Designing a minibinder for a Brumimicrobium polyisoprenoid-binding protein

The target is a polyisoprenoid-binding protein from Brumimicrobium.

Target sequence: MSKILSLFLFLAFFNQSIEAQTIDSKKSIVEFEVDNMYVNTVEGTFSGFSGEVKFDIKNLDQSRIDVCIDASSVNTDNQKRDDHLRTADFFHVEKYPEICFKSSRISKSSNTYSVEGNLSMHGVTKSVKIPMNFENKLLEGRIKVNRLDYKIGEDTSTITIGEEISIVIKCQLK

Starting binder: DDDDDDDNDFDLYFYVNKDGNLVKVVLYDKDGKEIMKSDDIDKKPKVNVRKIALKIAKKLAKLLGKTDIDLKVYIKYID

A model of the two together, with the target as the first chain:
Amino acid sequence: MSKILSLFLFLAFFNQSIEAQTIDSKKSIVEFEVDNMYVNTVEGTFSGFSGEVKFDIKNLDQSRIDVCIDASSVNTDNQKRDDHLRTADFFHVEKYPEICFKSSRISKSSNTYSVEGNLSMHGVTKSVKIPMNFENKLLEGRIKVNRLDYKIGEDTSTITIGEEISIVIKCQLK
Amino acid sequence: DDDDDDDNDFDLYFYVNKDGNLVKVVLYDKDGKEIMKSDDIDKKPKVNVRKIALKIAKKLAKLLGKTDIDLKVYIKYID
Repeated sequence: MSKILSLFLFLAFFNQSIEAQTIDSKKSIVEFEVDNMYVNTVEGTFSGFSGEVKFDIKNLDQSRIDVCIDASSVNTDNQKRDDHLRTADFFHVEKYPEICFKSSRISKSSNTYSVEGNLSMHGVTKSVKIPMNFENKLLEGRIKVNRLDYKIGEDTSTITIGEEISIVIKCQLK
Repeated sequence: DDDDDDDNDFDLYFYVNKDGNLVKVVLYDKDGKEIMKSDDIDKKPKVNVRKIALKIAKKLAKLLGKTDIDLKVYIKYID
């Protein structure tokens, strides 16, 4: 009786130590698209994932996502544009080196997960809700943001660069 | 001159190369000053010039707080 009770306490303590999952930064990426005068789509990426993910589909109440990406990693396959995107006209990466998301509530919705949280970008924090899939240790989500809500590129017209940014988040866990 | 009437007049140029591919789109004011331009286009999207011009005219009128825009559309061939 006492030996079995001691084993159960040991197993219970062991089960509470569910570890944070490690982000595979090399396999993780954020992709974005924005319209350019209705004739062109500018595509870009951010990389340099860091932070902590605890995503347990059987325990969403205890799950959390607290991740950042490197704002200076912006890559639109155009060096001159990428340099301009890093300046105070856009991301101002010297002042705001990271783009971060911290979840506040994770729940299941149909065949996906609803991840609510705060997106911090360019010194502006906004609440967002991201529908995400989780398969093969890949968290993949899609969201649209308005760049002007984050004060990005305010001097550039919404015809030249569209205000709606389509974003795909691919966070691969090891 | 009425500054409001001048502010309504724009020229929209679709620049096309020798192969017939759209290279860039540029919006000019009445005085020929460049207001906006696309990045260089390296994909060959199917472009409906009339449809795009209407989208630009509508959005531009909204941005300027006006009910109409006089937008002249040009196709210019370049090397």

All structures and binding outcomes here are computed predictions, and none has been measured.

1. The variant carries Phe14 to Leu, and predicted affinity falls far below that of the starting design. No reliable complex emerges. Phe14, on the binder's first strand, only grazes target Val39, so its contacts do not explain the loss. The ring may instead support the binder's fold.

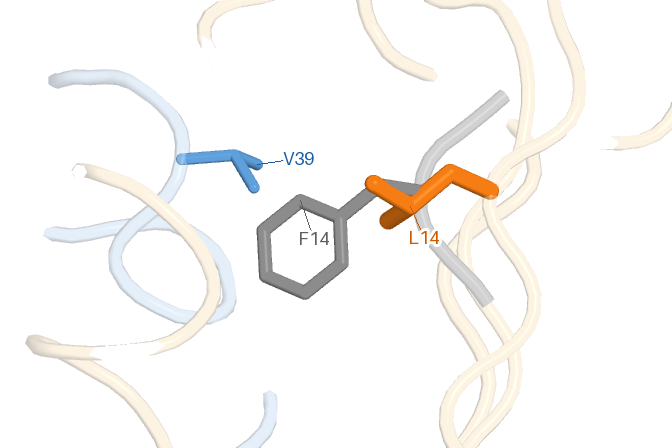
Phe14 to Leu near target Val39, with the old side chain gray, the new one orange and target residues blue. The close-ups each come from a single predicted structure, whose polar contacts are dashed; a bond that most other predictions lack is treated as absent in the text.

2. Met36 to Arg, Lys37 to Asp and Asp39 to Tyr together appear detrimental to predicted binding. The binder shifts position. On its third strand, Arg36 keeps target Met37 and hydrogen-bonds to target Asn36, but loses Ser157 and Ile159, while Asp37 finds no steady partner. Loop residue Tyr39 reaches target Lys80, Arg81 and His84, giving up the backbone bond to Asn36 and the salt bridge with Arg81. The new contacts apparently do not repay those lost.

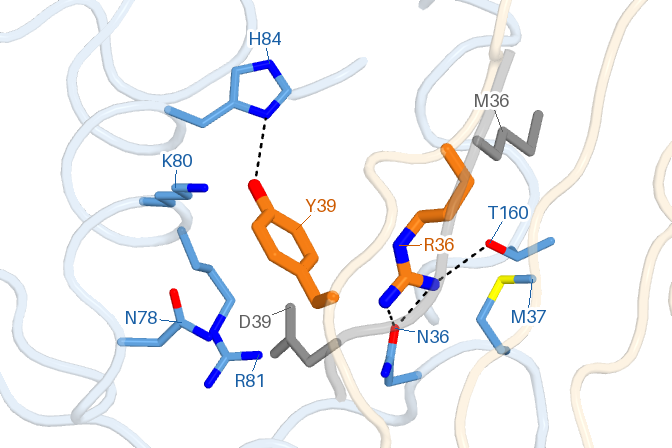
Met36 to Arg and Asp39 to Tyr near target Asn36, Met37, Arg81 and His84, with the old binder laid onto the new pose.

3. The variant with Leu22 to Tyr, Lys37 to Leu and Ile56 to Val is predicted to be a much weaker binder than the starting design. Its placement is uncertain. Originally, loop residue Leu22 rests against target Val39 and helix residue Ile56 against target Tyr38, while Lys37 makes only glancing contact. Resizing either hydrophobic side chain could spoil the fit.

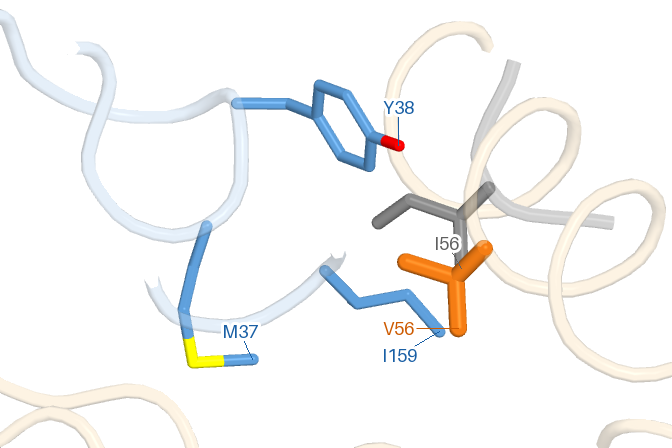
Ile56 to Val near target Met37, Tyr38 and Ile159.

4. With Ser38 to Gly, Asp39 to Ala and Asp40 to Gly, modelled recognition of the target is far poorer. No dependable pose remains. Ser38 lay against target Met37, Asp39 engaged target Asn36 and Arg81, and Asp40 brushed target Asn40. Removing the acids and adding flexible glycines may cost both charge pairing and backbone order.

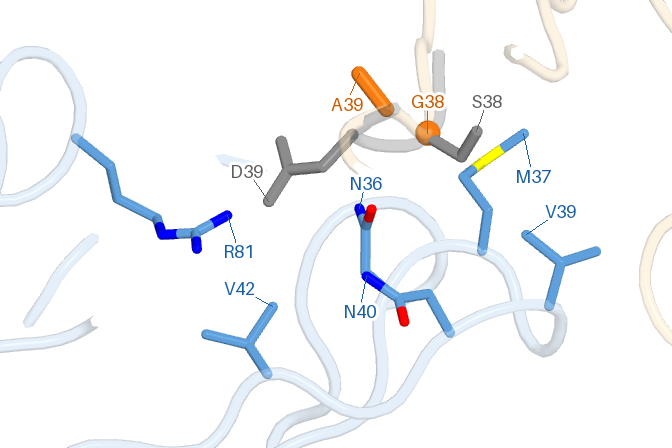
Asp39 to Ala and Ser38 to Gly near target Asn36, Met37 and Arg81.

5. Combining Asp40 to Ala, Ile56 to Ser and Leu63 to Met has a predicted consequence for complex formation: a loss. The pose is unresolved. Small, polar serine probably replaces isoleucine poorly beside target Tyr38, but losing the Asp40 charge or altering the helix contact between Leu63 and target Ile159 could also matter.

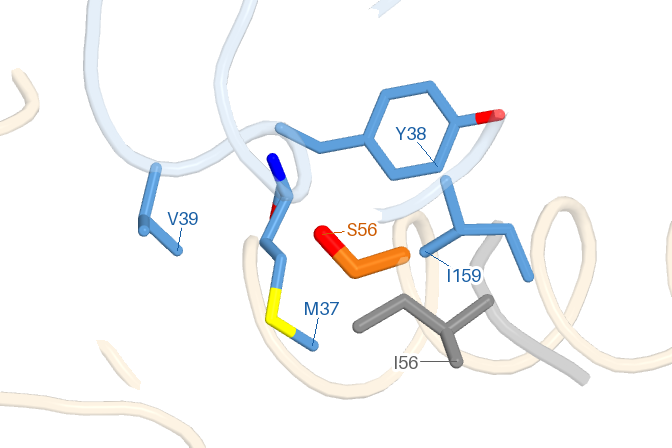
Ile56 to Ser near target Met37, Tyr38 and Ile159, with the variant laid onto the earlier pose.

6. The variant carries Lys43 to Gly, Ile56 to Val and Leu60 to Val, and predicted affinity decreases. The binder cannot be placed reliably. Glycine removes a loop salt bridge to target Glu43, and the valines shorten helix side chains that met target Tyr38 and Ile159. The starting design remains the best design so far.

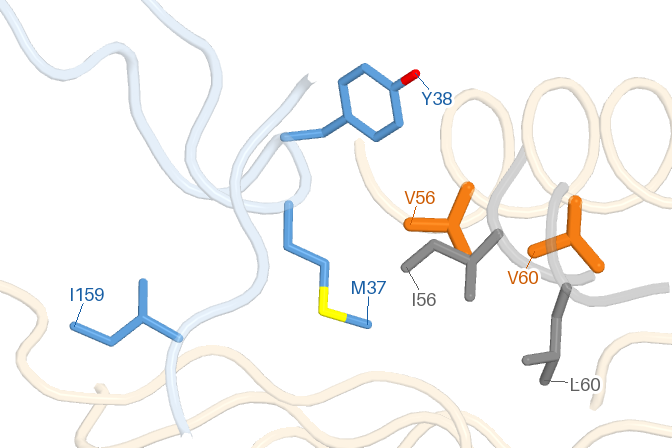
Ile56 to Val and Leu60 to Val near target Met37, Tyr38 and Ile159.

7. Asp5 to Glu, Ile41 to Phe and Leu63 to Asp together appear beneficial to predicted binding. Position 5 has no steady target contact before or after. Loop residue Phe41 keeps target Val39 but loses Asn40, and Asp63 leaves target Ile159 to skim Thr158. Binder Val25 moves from target Val39 to Met37. The Lys37 backbone now hydrogen-bonds to target Thr160 and Ser38 to target Asn36, while Asp40 takes over from Asp39 in pairing with target Asn36 and Arg81. This reseating may explain the gain, though no single substitution can be credited. All three are carried forward.

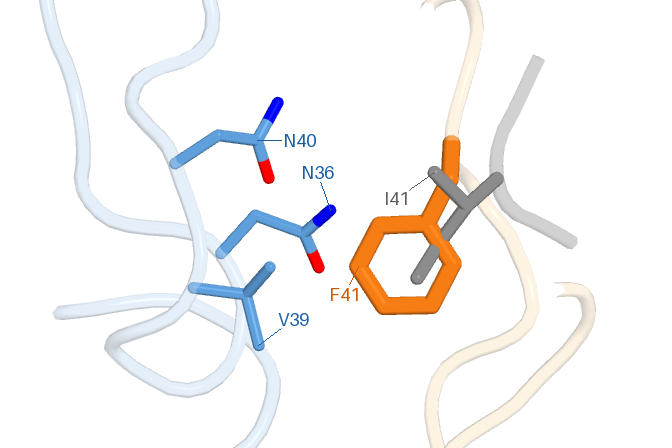
Ile41 to Phe near target Asn36, Val39 and Asn40, with the old binder laid onto the new pose.

8. The variant with Val25 to Ile, Lys37 to Gln and Lys59 to Arg is predicted to bind more weakly than the best design so far. Ile25, on the second strand, still meets target Met37. On the helix, Arg59 retains target Tyr38, Ile159 and the Glu163 salt bridge, adding a hydrogen bond to Thr158. However, position 37 loses its backbone bond to target Thr160, and binder Pro45, Ile52 and Ile56 lose contacts along target Met37 to Val39. These losses seem to outweigh the gains.

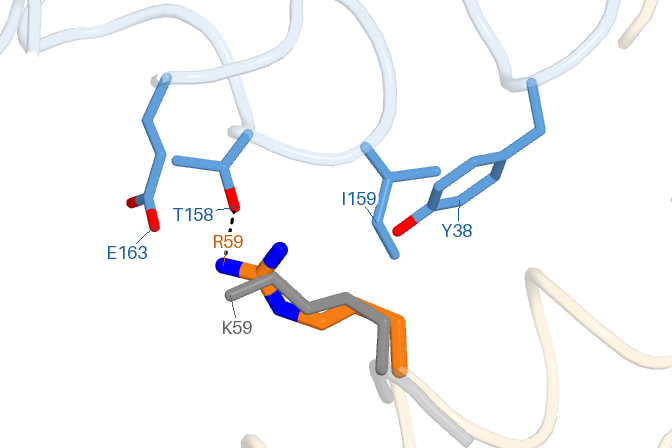
Lys59 to Arg near target Tyr38, Thr158, Ile159 and Glu163.

9. With Ile56 to Leu, Leu60 to Phe and Asp63 to Leu, modelled recognition is much poorer. No credible complex forms. Ile56 had nestled among target Met37, Tyr38 and Ile159, with Leu60 also against Ile159 and Asp63 at the margin. All the replacements are hydrophobic, which suggests that this helix face needs the proper shape as well.

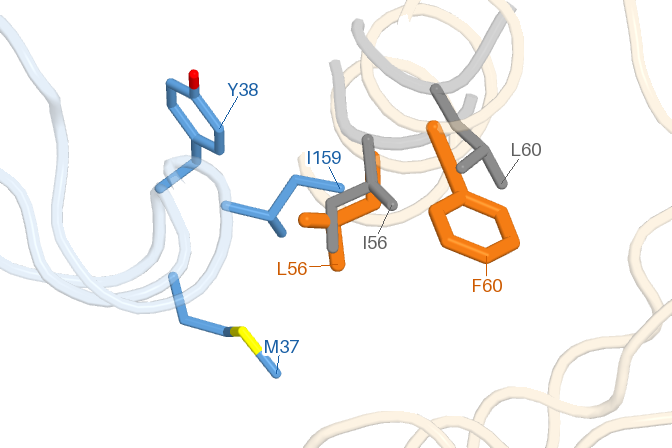
Ile56 to Leu and Leu60 to Phe near target Met37, Tyr38 and Ile159.

10. Met36 to Ala has this predicted consequence for complex formation: essentially no difference. Alanine still reaches target Met37 and Ile159, and trades Ser157 for Thr160. Hydrogen bonds to target Asn36 pass from binder Ser38 and Asp40 to the Lys37 and Asp39 backbones. The long side chain seems dispensable, but the substitution is not adopted here.

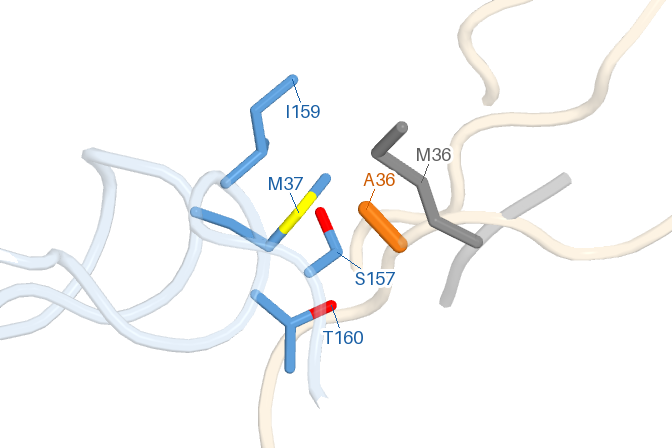
Met36 to Ala near target Met37, Ser157, Ile159 and Thr160.

11. The variant carries Val47 to Arg, Lys55 to Asp and Lys59 to Pro, and predicted affinity drops sharply. Its pose is uncertain. Loop residue Val47 only grazed target Val39, but both lysines lay against target Tyr38, and Lys59 paired with target Glu163. Aspartate lacks lysine's long hydrocarbon stem, while proline removes the charge and may kink the helix.

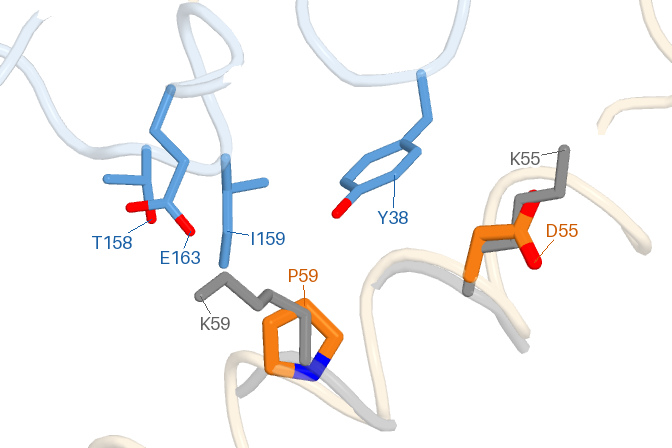
Lys59 to Pro and Lys55 to Asp near target Tyr38, Ile159 and Glu163.

12. Asp40 to Ser, Ile52 to Met and Leu60 to Met together appear strongly detrimental to predicted binding. No reliable arrangement emerges. Serine cannot reproduce the salt bridge from Asp40 to target Arg81. Flexible methionines may also fit less well where helix residue Ile52 met target Tyr38 and Val39, and Leu60 met target Ile159.

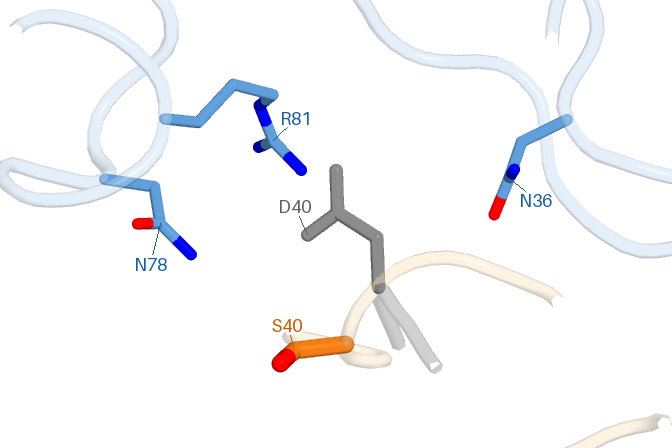
Asp40 to Ser near target Asn36, Asn78 and Arg81.

13. The Ile52 to Val variant is predicted to be a much stronger binder than the best design so far. Valine keeps target Tyr38 and Val39, and binder Pro45 gains contact with target Asn40. Removing one methylene group may let the neighboring loop settle closer, although the contacts change little for so large a gain. Val52 is carried forward.

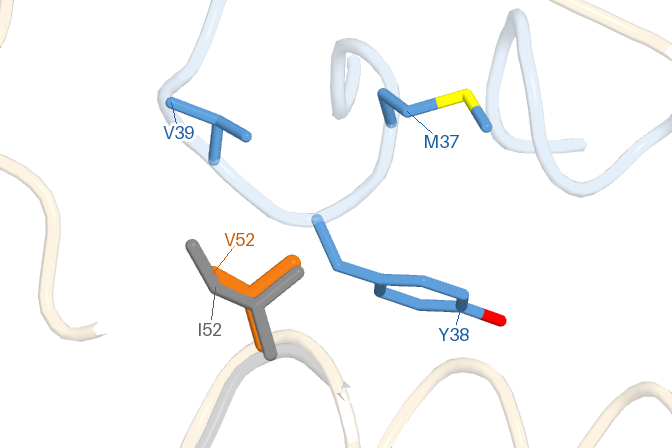
Ile52 to Val near target Met37, Tyr38 and Val39.

14. With Lys37 to Gln, Lys55 to Arg and Ile56 to Ala, modelled recognition is far poorer. The binder has no well-defined pose. Alanine probably leaves a gap among target Met37, Tyr38 and Ile159. The other substitutions could disturb the backbone bond to target Thr160 and the Lys55 contact with Tyr38.

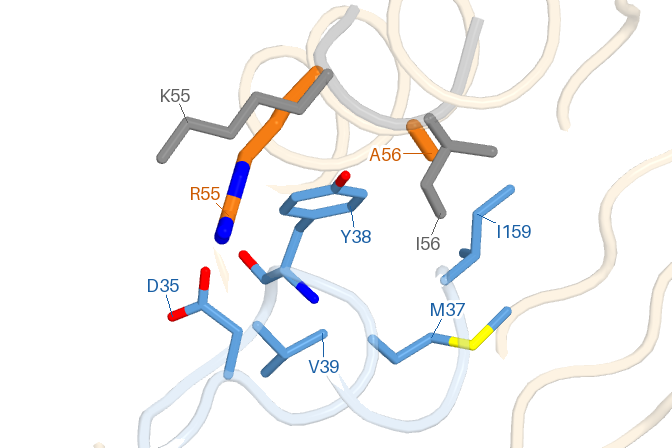
Ile56 to Ala and Lys55 to Arg near target Met37, Tyr38 and Ile159, with the variant laid onto the earlier pose.

15. Combining Met36 to Ala, Val47 to Pro and Tyr74 to Ile has a predicted consequence for complex formation: a gain. Ala36 keeps target Met37 and Ile159 but loses Ser157, and binder Ile56 loses target Met37. Pro47 sits against target Val39, which valine only grazed, and may stiffen its loop. Position 74, on the fourth strand, has no steady target contact either way. Since Ala36 alone was neutral earlier, Pro47 is a plausible but unproven contributor. All three are carried forward.

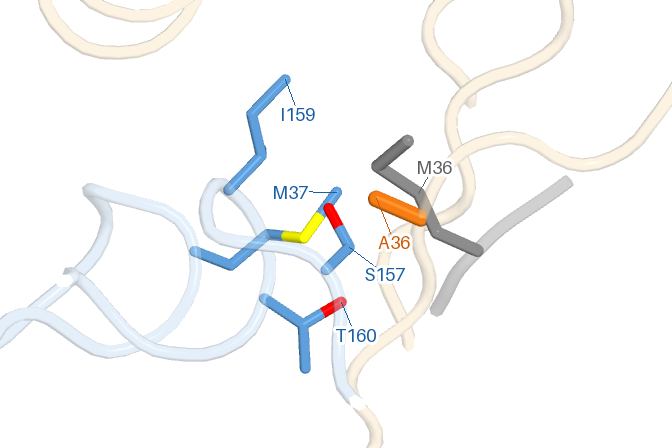
Met36 to Ala near target Met37, Ser157, Ile159 and Thr160.

16. The variant carries Asp42 to Gly, Val52 to Ile and Asp63 to Glu, and predicted affinity decreases relative to the best design so far. Glu63 gains a hydrogen bond to target Thr158, but Gly42 loses the loop's bond to target Asn78. Ile52 touches target Val39 without Tyr38, and the bonds to target Asn36 rearrange. The result is consistent with a preference for valine at 52, and the substitutions are dropped.

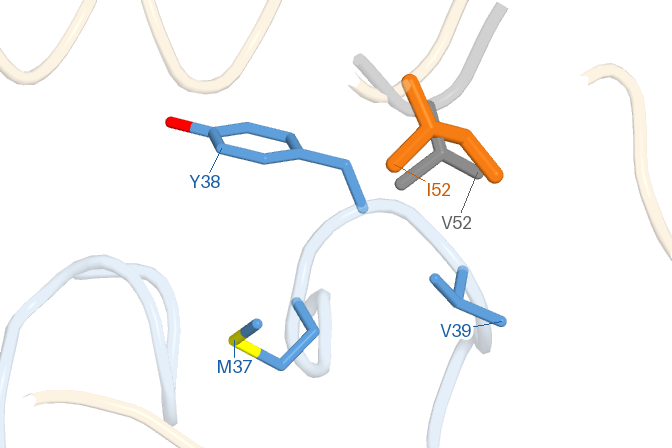
Val52 to Ile near target Met37, Tyr38 and Val39.

The best design overall is variant 15, which has a confidently modelled interface and is predicted to bind far better than the start. It carries Asp5 to Glu, Met36 to Ala, Ile41 to Phe, Val47 to Pro, Ile52 to Val, Leu63 to Asp and Tyr74 to Ile.

Final binder: DDDDEDDNDFDLYFYVNKDGNLVKVVLYDKDGKEIAKSDDFDKKPKPNVRKVALKIAKKLAKDLGKTDIDLKVIIKYID

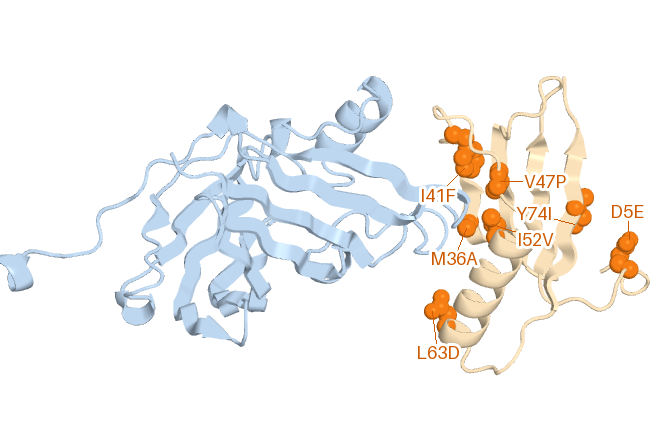
The final complex, with the target pale blue, the binder pale orange and side chains that differ from the start as orange spheres.

The predictions favor a closely fitted hydrophobic surface around target Met37, Tyr38, Val39 and Ile159. On the binder's helix, that means compact Val52, the clearest single improvement, with branched Ile56 and Leu60 and the long stems of Lys55 and Lys59. Binder Leu22, Phe41, Pro45 and Pro47 surround target Val39, while Val25 and Ala36 meet target Met37.

Around this core, the predictions favor a positive charge at binder 59 for target Glu163, an acid at 40 for target Arg81, and Asp42 for target Asn78. Hydrogen bonds from binder Ser38 and the Asp40 backbone to target Asn36, and from the Lys37 backbone to target Thr160, complete the interface.

The predictions argue against trading Phe14 for leucine. They also discourage replacing Lys37, Asp40, Ile56 or Leu60, putting glycines in the contact loop, or adding proline to the helix, although those changes were tried only in combinations.